A tryptophan sat on one of the target's helices, its broad ring part of a greasy surface of leucines, methionines and phenylalanines, with proline-bearing loops nearby. The target was a bacterial SRPBCC family protein, and the design facing it was a 63-residue minibinder.

Target sequence: MQQCRIVDVSFFDEAPARFEAVVEIQASPEKIFQIFEDARAWAAWAPPIQSVDWTSPKPFGVGTTRTVTMSLGMVGEELFIAWERGKRMAFCFTNTTMPNVAAFGEDYHVEDLGSGRCRVRWKMAMDPEGFSKTLMPMTAPLMRWSLQFMLNRFRTYVEAHPDSKPAAARESATGS

Starting binder: QDIDEFIRLARDVLRKIAAAYDRAMREEGGDDDGDDGRERRRRREREFIETALFYLSPALPLV

Here is the predicted structure of the unmutated complex.
Amino acid sequence: MQQCRIVDVSFFDEAPARFEAVVEIQASPEKIFQIFEDARAWAAWAPPIQSVDWTSPKPFGVGTTRTVTMSLGMVGEELFIAWERGKRMAFCFTNTTMPNVAAFGEDYHVEDLGSGRCRVRWKMAMDPEGFSKTLMPMTAPLMRWSLQFMLNRFRTYVEAHPDSKPAAARESATGS
Amino acid sequence: QDIDEFIRLARDVLRKIAAAYDRAMREEGGDDDGDDGRERRRRREREFIETALFYLSPALPLV
Repeated sequence: MQQCRIVDVSFFDEAPARFEAVVEIQASPEKIFQIFEDARAWAAWAPPIQSVDWTSPKPFGVGTTRTVTMSLGMVGEELFIAWERGKRMAFCFTNTTMPNVAAFGEDYHVEDLGSGRCRVRWKMAMDPEGFSKTLMPMTAPLMRWSLQFMLNRFRTYVEAHPDSKPAAARESATGS
Repeated sequence: QDIDEFIRLARDVLRKIAAAYDRAMREEGGDDDGDDGRERRRRREREFIETALFYLSPALPLV
């Protein structure tokens, strides 16, 4: 386990390596954040993730921490650096088992499109060191494809898990 | 379909990683054949492989 540089949200505009995926989902921004907060959901839609363990109590926000265990025993310890429920959440690594990553972060934007629809934009950013400087450019096309594939799985997961509330309960959402 | 593009990208990435590995190991192994040199080469090899696996990890469950 090695330390990463803690970054702020400007990292997603300034990092040497940046990737982005976008999807439209037939779900509300609130539903998206319910799924983000569900530790078990991450492993269900994101195949590289084995588990998520929230190490801070609810309510979640800036300063919230979690531990993510990924494929091949890779681990990321994450610190949330932006949290605006229904609109944005972002985090960076504080520590990781992987070498040659000076900083890493992810930034999720959720835009309300109305009529029970939203757009989710997922940004991944990193500051590579050592072998990562050579390997990151070589893998970038596959990384971009994989991020979009994973975000498409996220849409499928969300749409397969709609609100279970009856129509009367949905009236409060439409009445707002 | 998307699977055909995935296979093409994965083949290309793996070929490039293999070439980069060969270059990285040739550069490290040039001048020191002692026990310390062999251990440094093994550590460098492990670091390269672990770094490459990180960049492949989003795709690994699909393979």

Every structure and outcome here came from computer prediction, not from an experiment. At the start, the binder's first helix lay along the target's M138, L142 and that tryptophan, W145. Its second helix ran from the target's F131 to the loop holding the target's P47 and P48. Each mutant changed the binder and was compared with the running best.

## Mutant 1: K16→Q + F54→Y + A59→P

The predicted change in binding was a large decrease, with no reliable pose. In the binder, K16 had touched the target's M138, F54 a hydrophobic patch including M74, M98 and V101, and A59 the target's L142. A hydroxyl in that patch or a proline in the second helix could have been costly, but neither was tested alone.

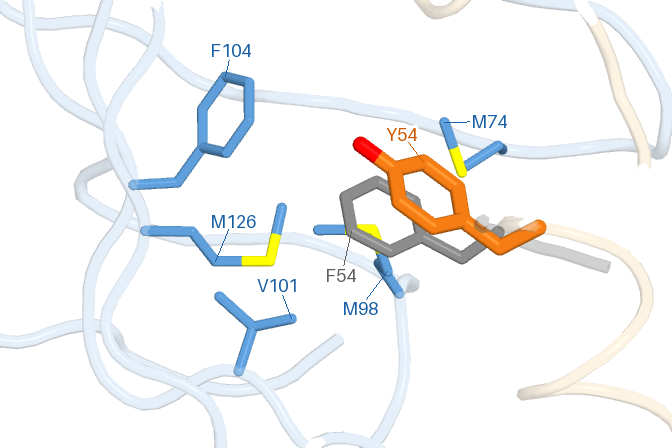
F54→Y beside the target's M74, M98, V101, F104 and M126, with the old side chain gray, the new one orange and target residues blue. Here and below, any dashes link polar atoms that lie close in one sampled model; the discussion ignores those that don't recur across predictions.

## Mutant 2: T51→N + Y55→L

This pair seemed to help predicted binding. On the second helix, N51 kept threonine's hydrogen bond to the target's N100 and added bonds to the side chain and backbone of S132. L55 gave up tyrosine's bond to S132 and rested against the target's L135 and T139. The asparagine may have taken over the polar job while leucine supplied compact packing. Both mutations entered the running best.

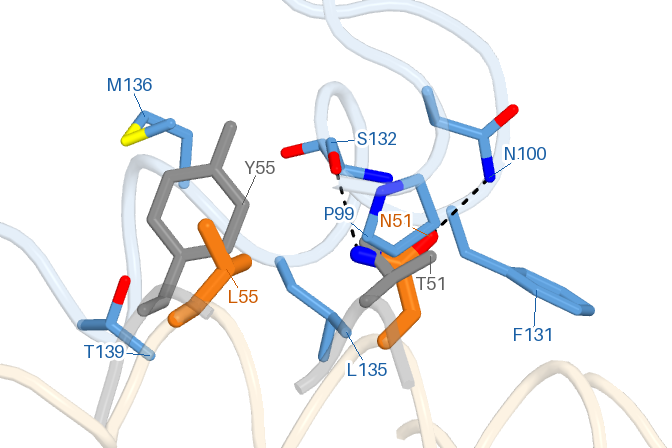
T51→N + Y55→L with the target's N100, S132, L135, T139 and their neighbors.

## Mutant 3: V13→L + L55→I

Relative to the running best, these mutations were predicted to be very detrimental, and no trustworthy pose emerged. The binder's V13 and L55 had both touched the target's T139, from different helices. Both replacements were still hydrophobic, which suggested that size or branching mattered here.

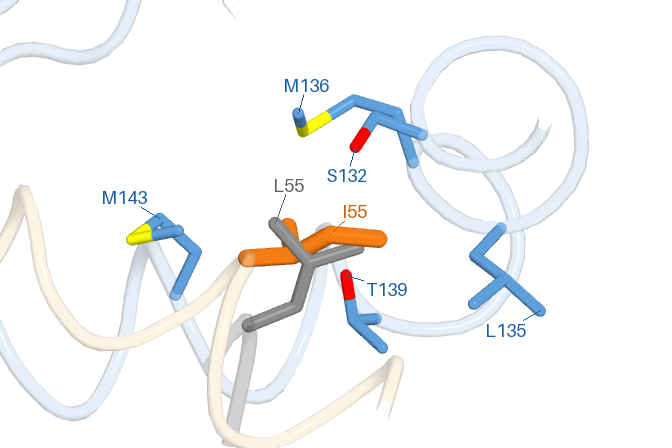
L55→I with the target's S132, L135, M136, T139 and M143.

## Mutant 4: L55→Y + S57→N + A59→N

Computed binding was much weaker, and the model could not place the binder with confidence. Asparagines replaced small residues that had touched the target's L72 and L142, plausibly a poor match for those leucines. Tyrosine had been accommodated at binder position 55 in the starting design, so its return was not an explanation by itself.

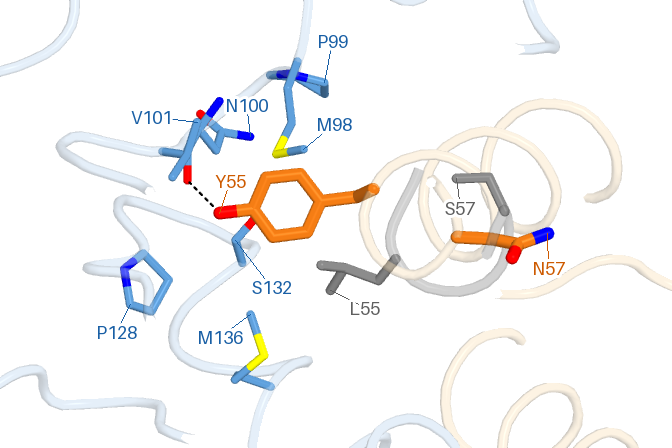
L55→Y + S57→N with target residues including M98, P99, N100, S132 and M136.

## Mutant 5: E47→T + F48→V + L56→Q

Predicted binding deteriorated sharply, leaving no dependable pose. The binder's E47 and F48 had both met the target's F131, with F48 also reaching L135, while L56 only grazed the target. Losing the aromatic ring may have removed important packing, though all three mutations shared the result.

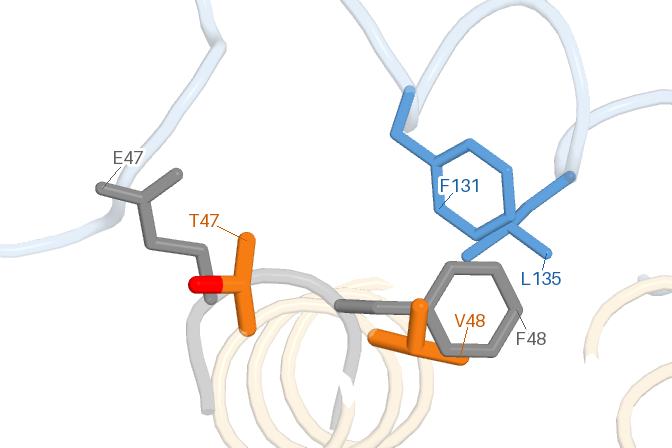
F48→V + E47→T beside the target's F131 and L135.

## Mutant 6: R44→Y + L62→D

With these mutations, the binder was expected to bind far worse, and its placement became uncertain. R44 had touched the target's F131. L62, near the binder's end, had nestled among the target's P47, W145, F149 and M150, where a charged aspartate would probably be hard to bury.

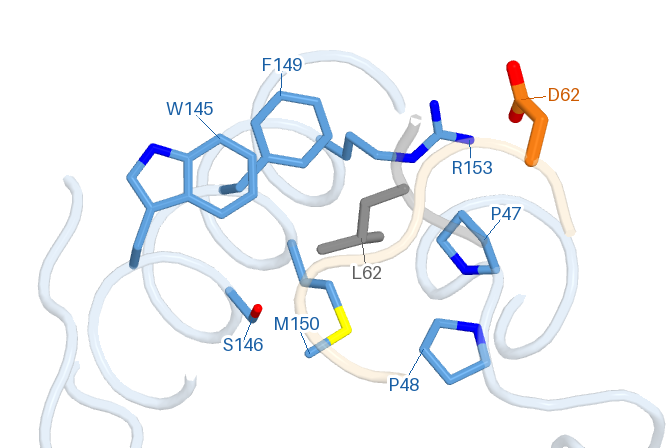
L62→D laid onto the earlier design's pose, near the target's P47, W145, F149 and M150.

## Mutant 7: R44→A + F54→M + P61→S

The predicted change was an increase in binding. A44 only brushed the target's F131. Flexible M54 kept contact with the target's M74, M98 and P99 but let go of V101. S61 stayed against the target's P47 and P48 and added a hydrogen bond to S71, which proline could not supply. That bond was a plausible contributor, although no mutation was isolated. All three joined the running best.

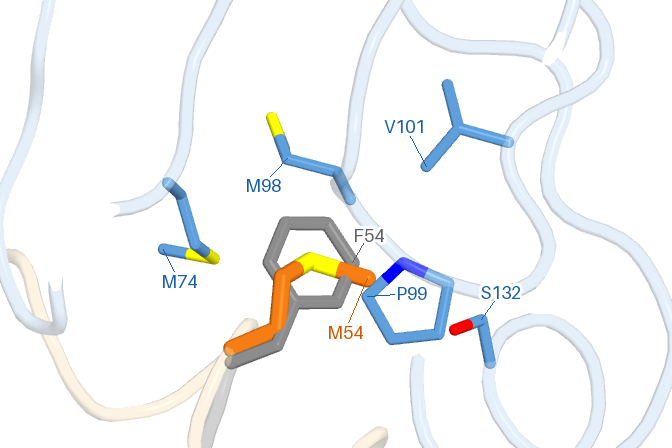
F54→M with the target's M74, M98, P99, V101 and S132.

## Mutant 8: V13→M + K16→Y

This pair seemed to hurt predicted binding badly, and no convincing pose remained. On the first helix, V13 had touched the target's T139 and K16 its M138. The bulkier replacements may have crowded the space between binder and target helices.

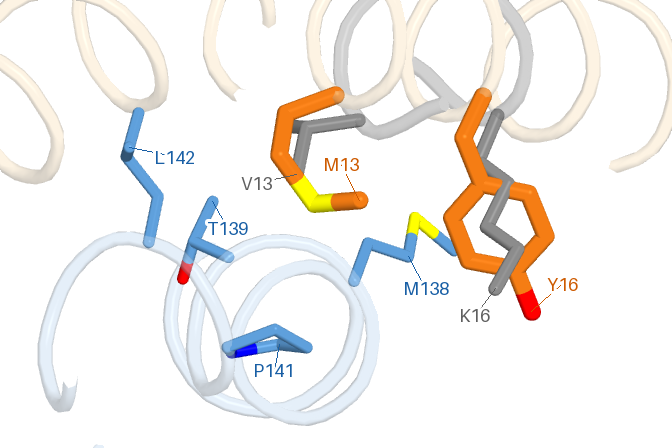
V13→M + K16→Y facing the target's M138, T139, P141 and L142.

## Mutant 9: V13→E + A20→Q

The model judged these mutations highly detrimental to binding. V13 and A20 had rested on the target's T139 and M138, but their longer, polar replacements found no stable partner. The binder shifted, its E5 leaving the target's W145 and its F6 leaving L142. A new salt bridge from binder D2 to target R153 apparently could not compensate.

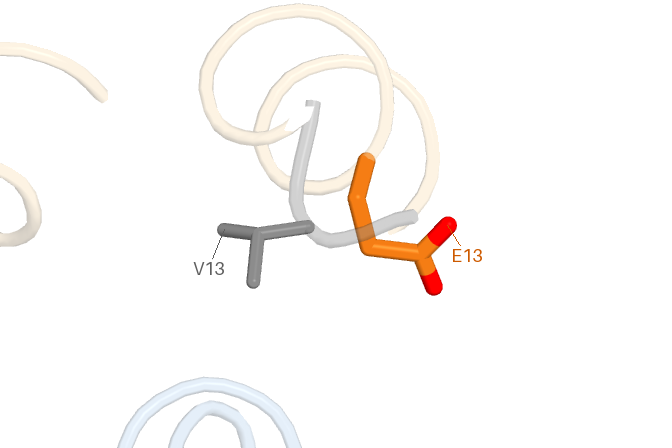
V13→E with the old binder laid onto the new pose and no target residue close enough to draw.

## Mutant 10: M54→Y + A59→P

Computed binding was weaker. Y54 gained the target's L72 but lost M98, while P59 added the target's M143 and S146 to its L142 contact. Elsewhere, binder L55 lost the target's T139. The extra contacts at the proline brought no net gain, perhaps because the second helix sat less well.

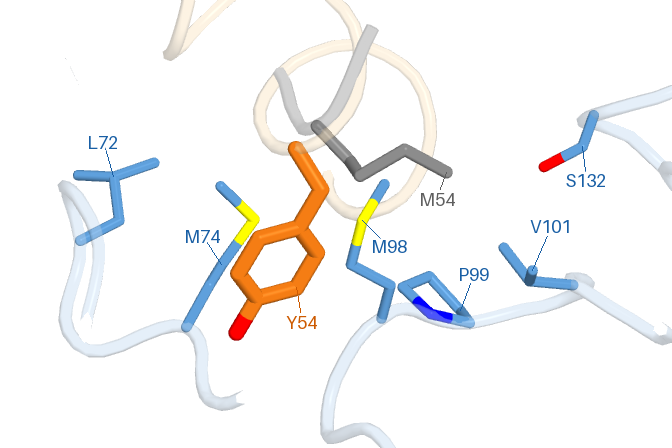
M54→Y with the target's L72, M74, M98, P99, V101 and S132.

## Mutant 11: F48→Y + A52→D + A59→R

Modelled binding fell far below the running best, with no credible pose. The binder's F48 had packed against the target's F131 and L135, A52 had skimmed L135, and A59 had met L142. Each mutation brought a hydroxyl or a charge to a hydrophobic surface, a likely mismatch.

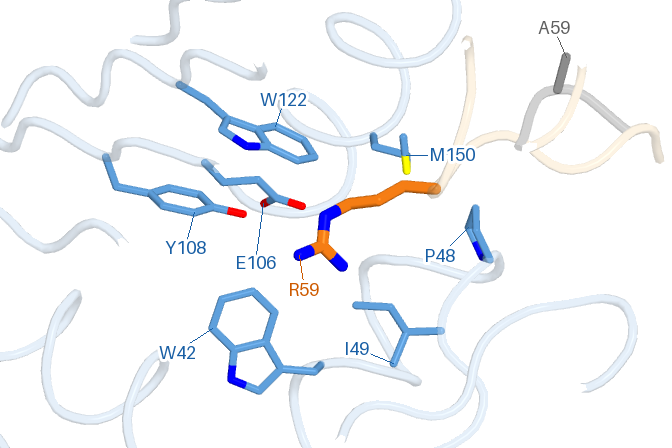
A59→R laid onto the earlier design's pose, near target residues including W42, P48, E106, Y108 and M150.

## Mutant 12: E5→R + E47→D

With this pair, the binder was predicted to bind much worse. R5 scarcely reached the target's W145, which E5 had lain against, while D47 still touched the target's F131. Binder N51 lost its packing on the target's N100, and M54 lost M98. These modest changes did not readily explain so large a drop.

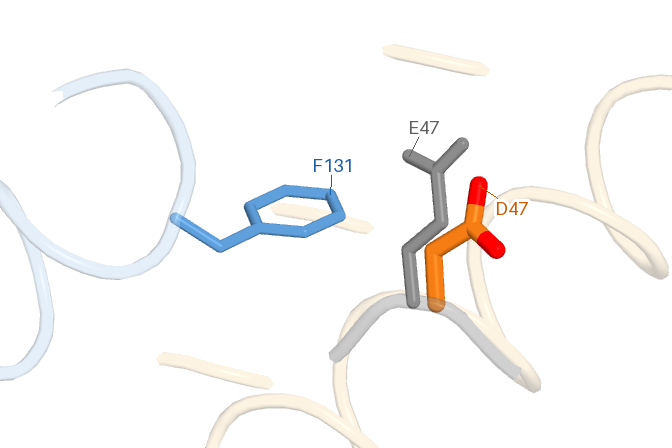
E47→D beside the target's F131.

## Mutant 13: M54→I + S61→V

The predicted effect was a decrease in binding. I54 touched the same target residues as methionine had. V61 stayed on the target's P47 and P48 but, lacking a hydroxyl, lost the hydrogen bond to S71. This fitted a useful role for serine, although binder N51 also lost packing on the target's N100 and S132.

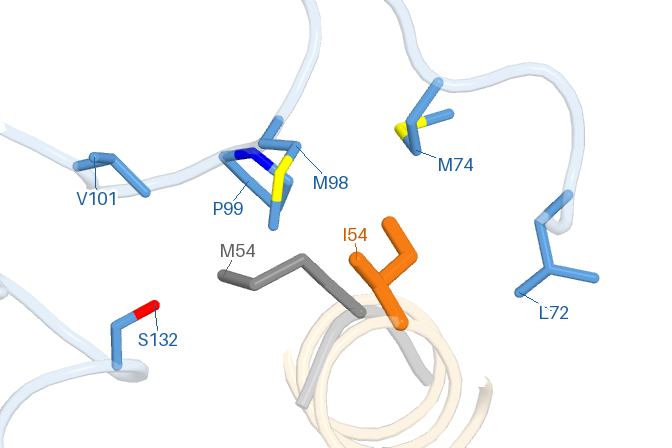
M54→I with the target's L72, M74, M98, P99, V101 and S132.

## Mutant 14: I17→L + N51→G

These mutations seemed to hurt in the prediction. L17 kept isoleucine's contact with the target's L135. G51 retained only a backbone hydrogen bond to the target's S132, giving up asparagine's packing and its bond to N100. Glycine, which also tends to loosen helices, was the likelier cause.

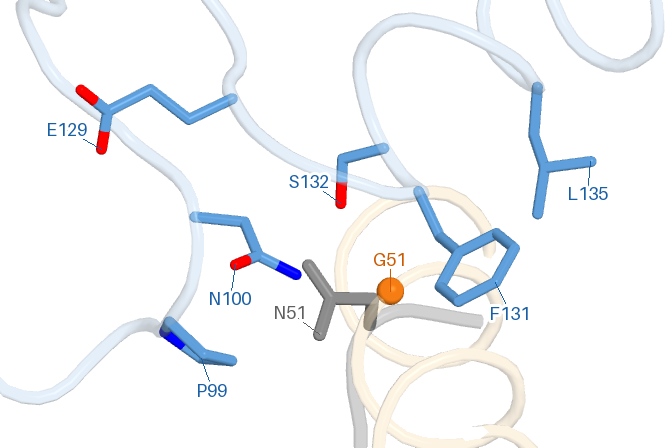
N51→G with the target's P99, N100, E129, F131, S132 and L135.

## Mutant 15: E47→L + F48→K + A52→D

This set was predicted to be strongly detrimental, and the binder had no well-defined placement. All three positions had faced the target's F131 or L135. Leucine might suit that greasy surface, but swapping the F48 ring for a charge and adding another at position 52 probably did not.

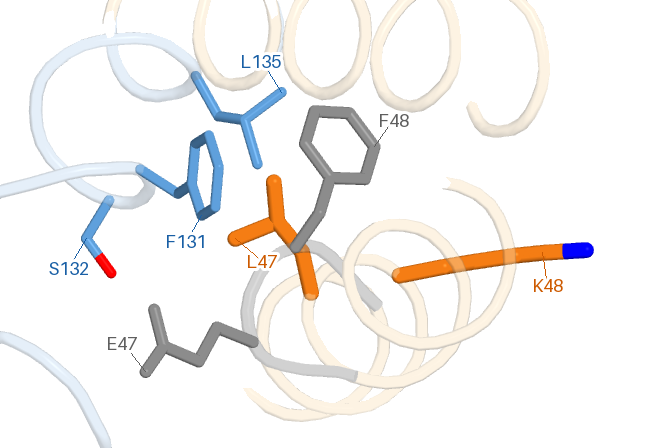
F48→K + E47→L laid onto the earlier design's pose, beside the target's F131, S132 and L135.

## Mutant 16: E47→G + L62→Q

The calculation gave weaker binding. G47 nearly lost touch with the target's F131. Q62 stayed against the target's P47, F149 and M150 and made hydrogen bonds to the backbone of S146 and M150. Those bonds may not have repaid the cost of burying an amide, or the glycine may have outweighed them.

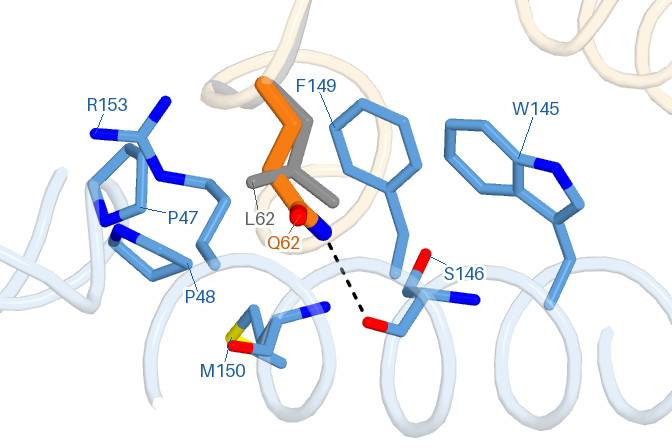
L62→Q among target residues including P47, S146, F149 and M150.

## Mutant 17: I17→V + E47→V + L53→I

Predicted binding deteriorated greatly, and no reliable pose was found. The binder's I17 had touched the target's L135 and E47 its F131, while L53 had only grazed L72. The old contacts offered little explanation, though added β-branching in the second helix could have destabilized it.

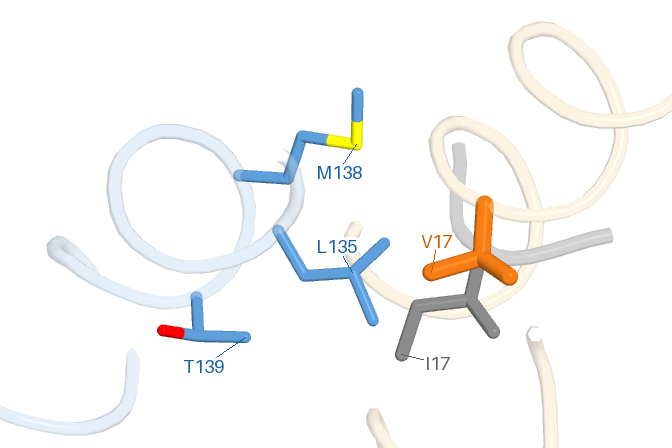
I17→V with the target's L135, M138 and T139.

## Mutant 18: L9→F + A44→S

With these mutations, the binder was expected to bind far worse, and its pose was left unresolved. L9, on the first helix, had fitted against the target's L142 and W145, whereas A44 hardly met F131. A rigid ring too large for the leucine's space seemed the more plausible problem.

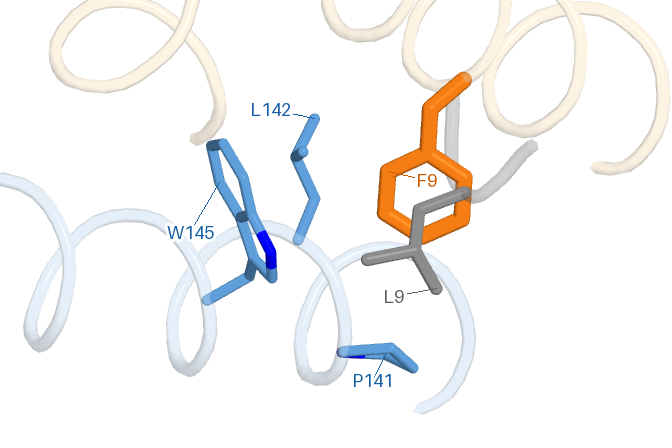
L9→F beside the target's P141, L142 and W145.

## The final design

Mutant 7 was the best overall, carrying R44→A + T51→N + F54→M + Y55→L + P61→S. It was predicted to bind far better than the starting design, with a confidently modelled interface.

Final binder: QDIDEFIRLARDVLRKIAAAYDRAMREEGGDDDGDDGRERRRRAEREFIENALMLLSPALSLV

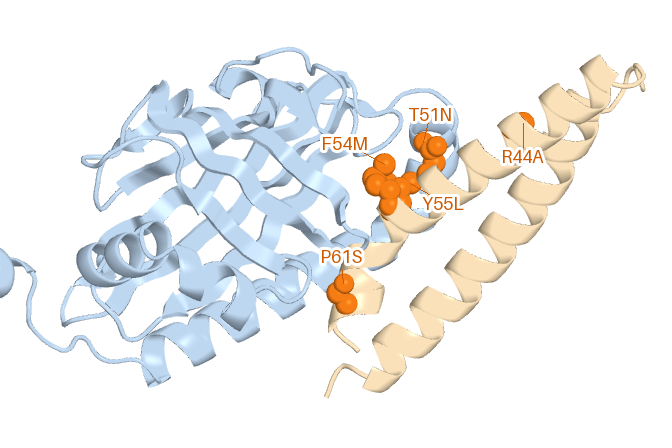
The final complex, with the target pale blue, the binder pale orange and side chains that differ from the start as orange spheres.

Because mutations always came in groups, preferences at single positions remained inferences. The predictions favored close hydrophobic packing along the target's helical face: binder F6 and L9 on L142 and W145, a compact V13 on T139, F48 on F131 and L135, and L55 on L135, M136 and T139. They also favored a small A59 against the target's L142, a flexible M54 against M74 and M98, and a nonpolar L62 beside F149 and M150.

Polar side chains were favored where they had specific partners, with binder N51 bonding to the target's N100 and S132, and S61 to S71. Every mutant that replaced the binder's E47 fared worse, so keeping it was the cautious choice. What the predictions argued against was extra bulk at binder positions 9, 13 and 59, removal of the side chain at 51, and charged or polar replacements at 48, 52 and 62.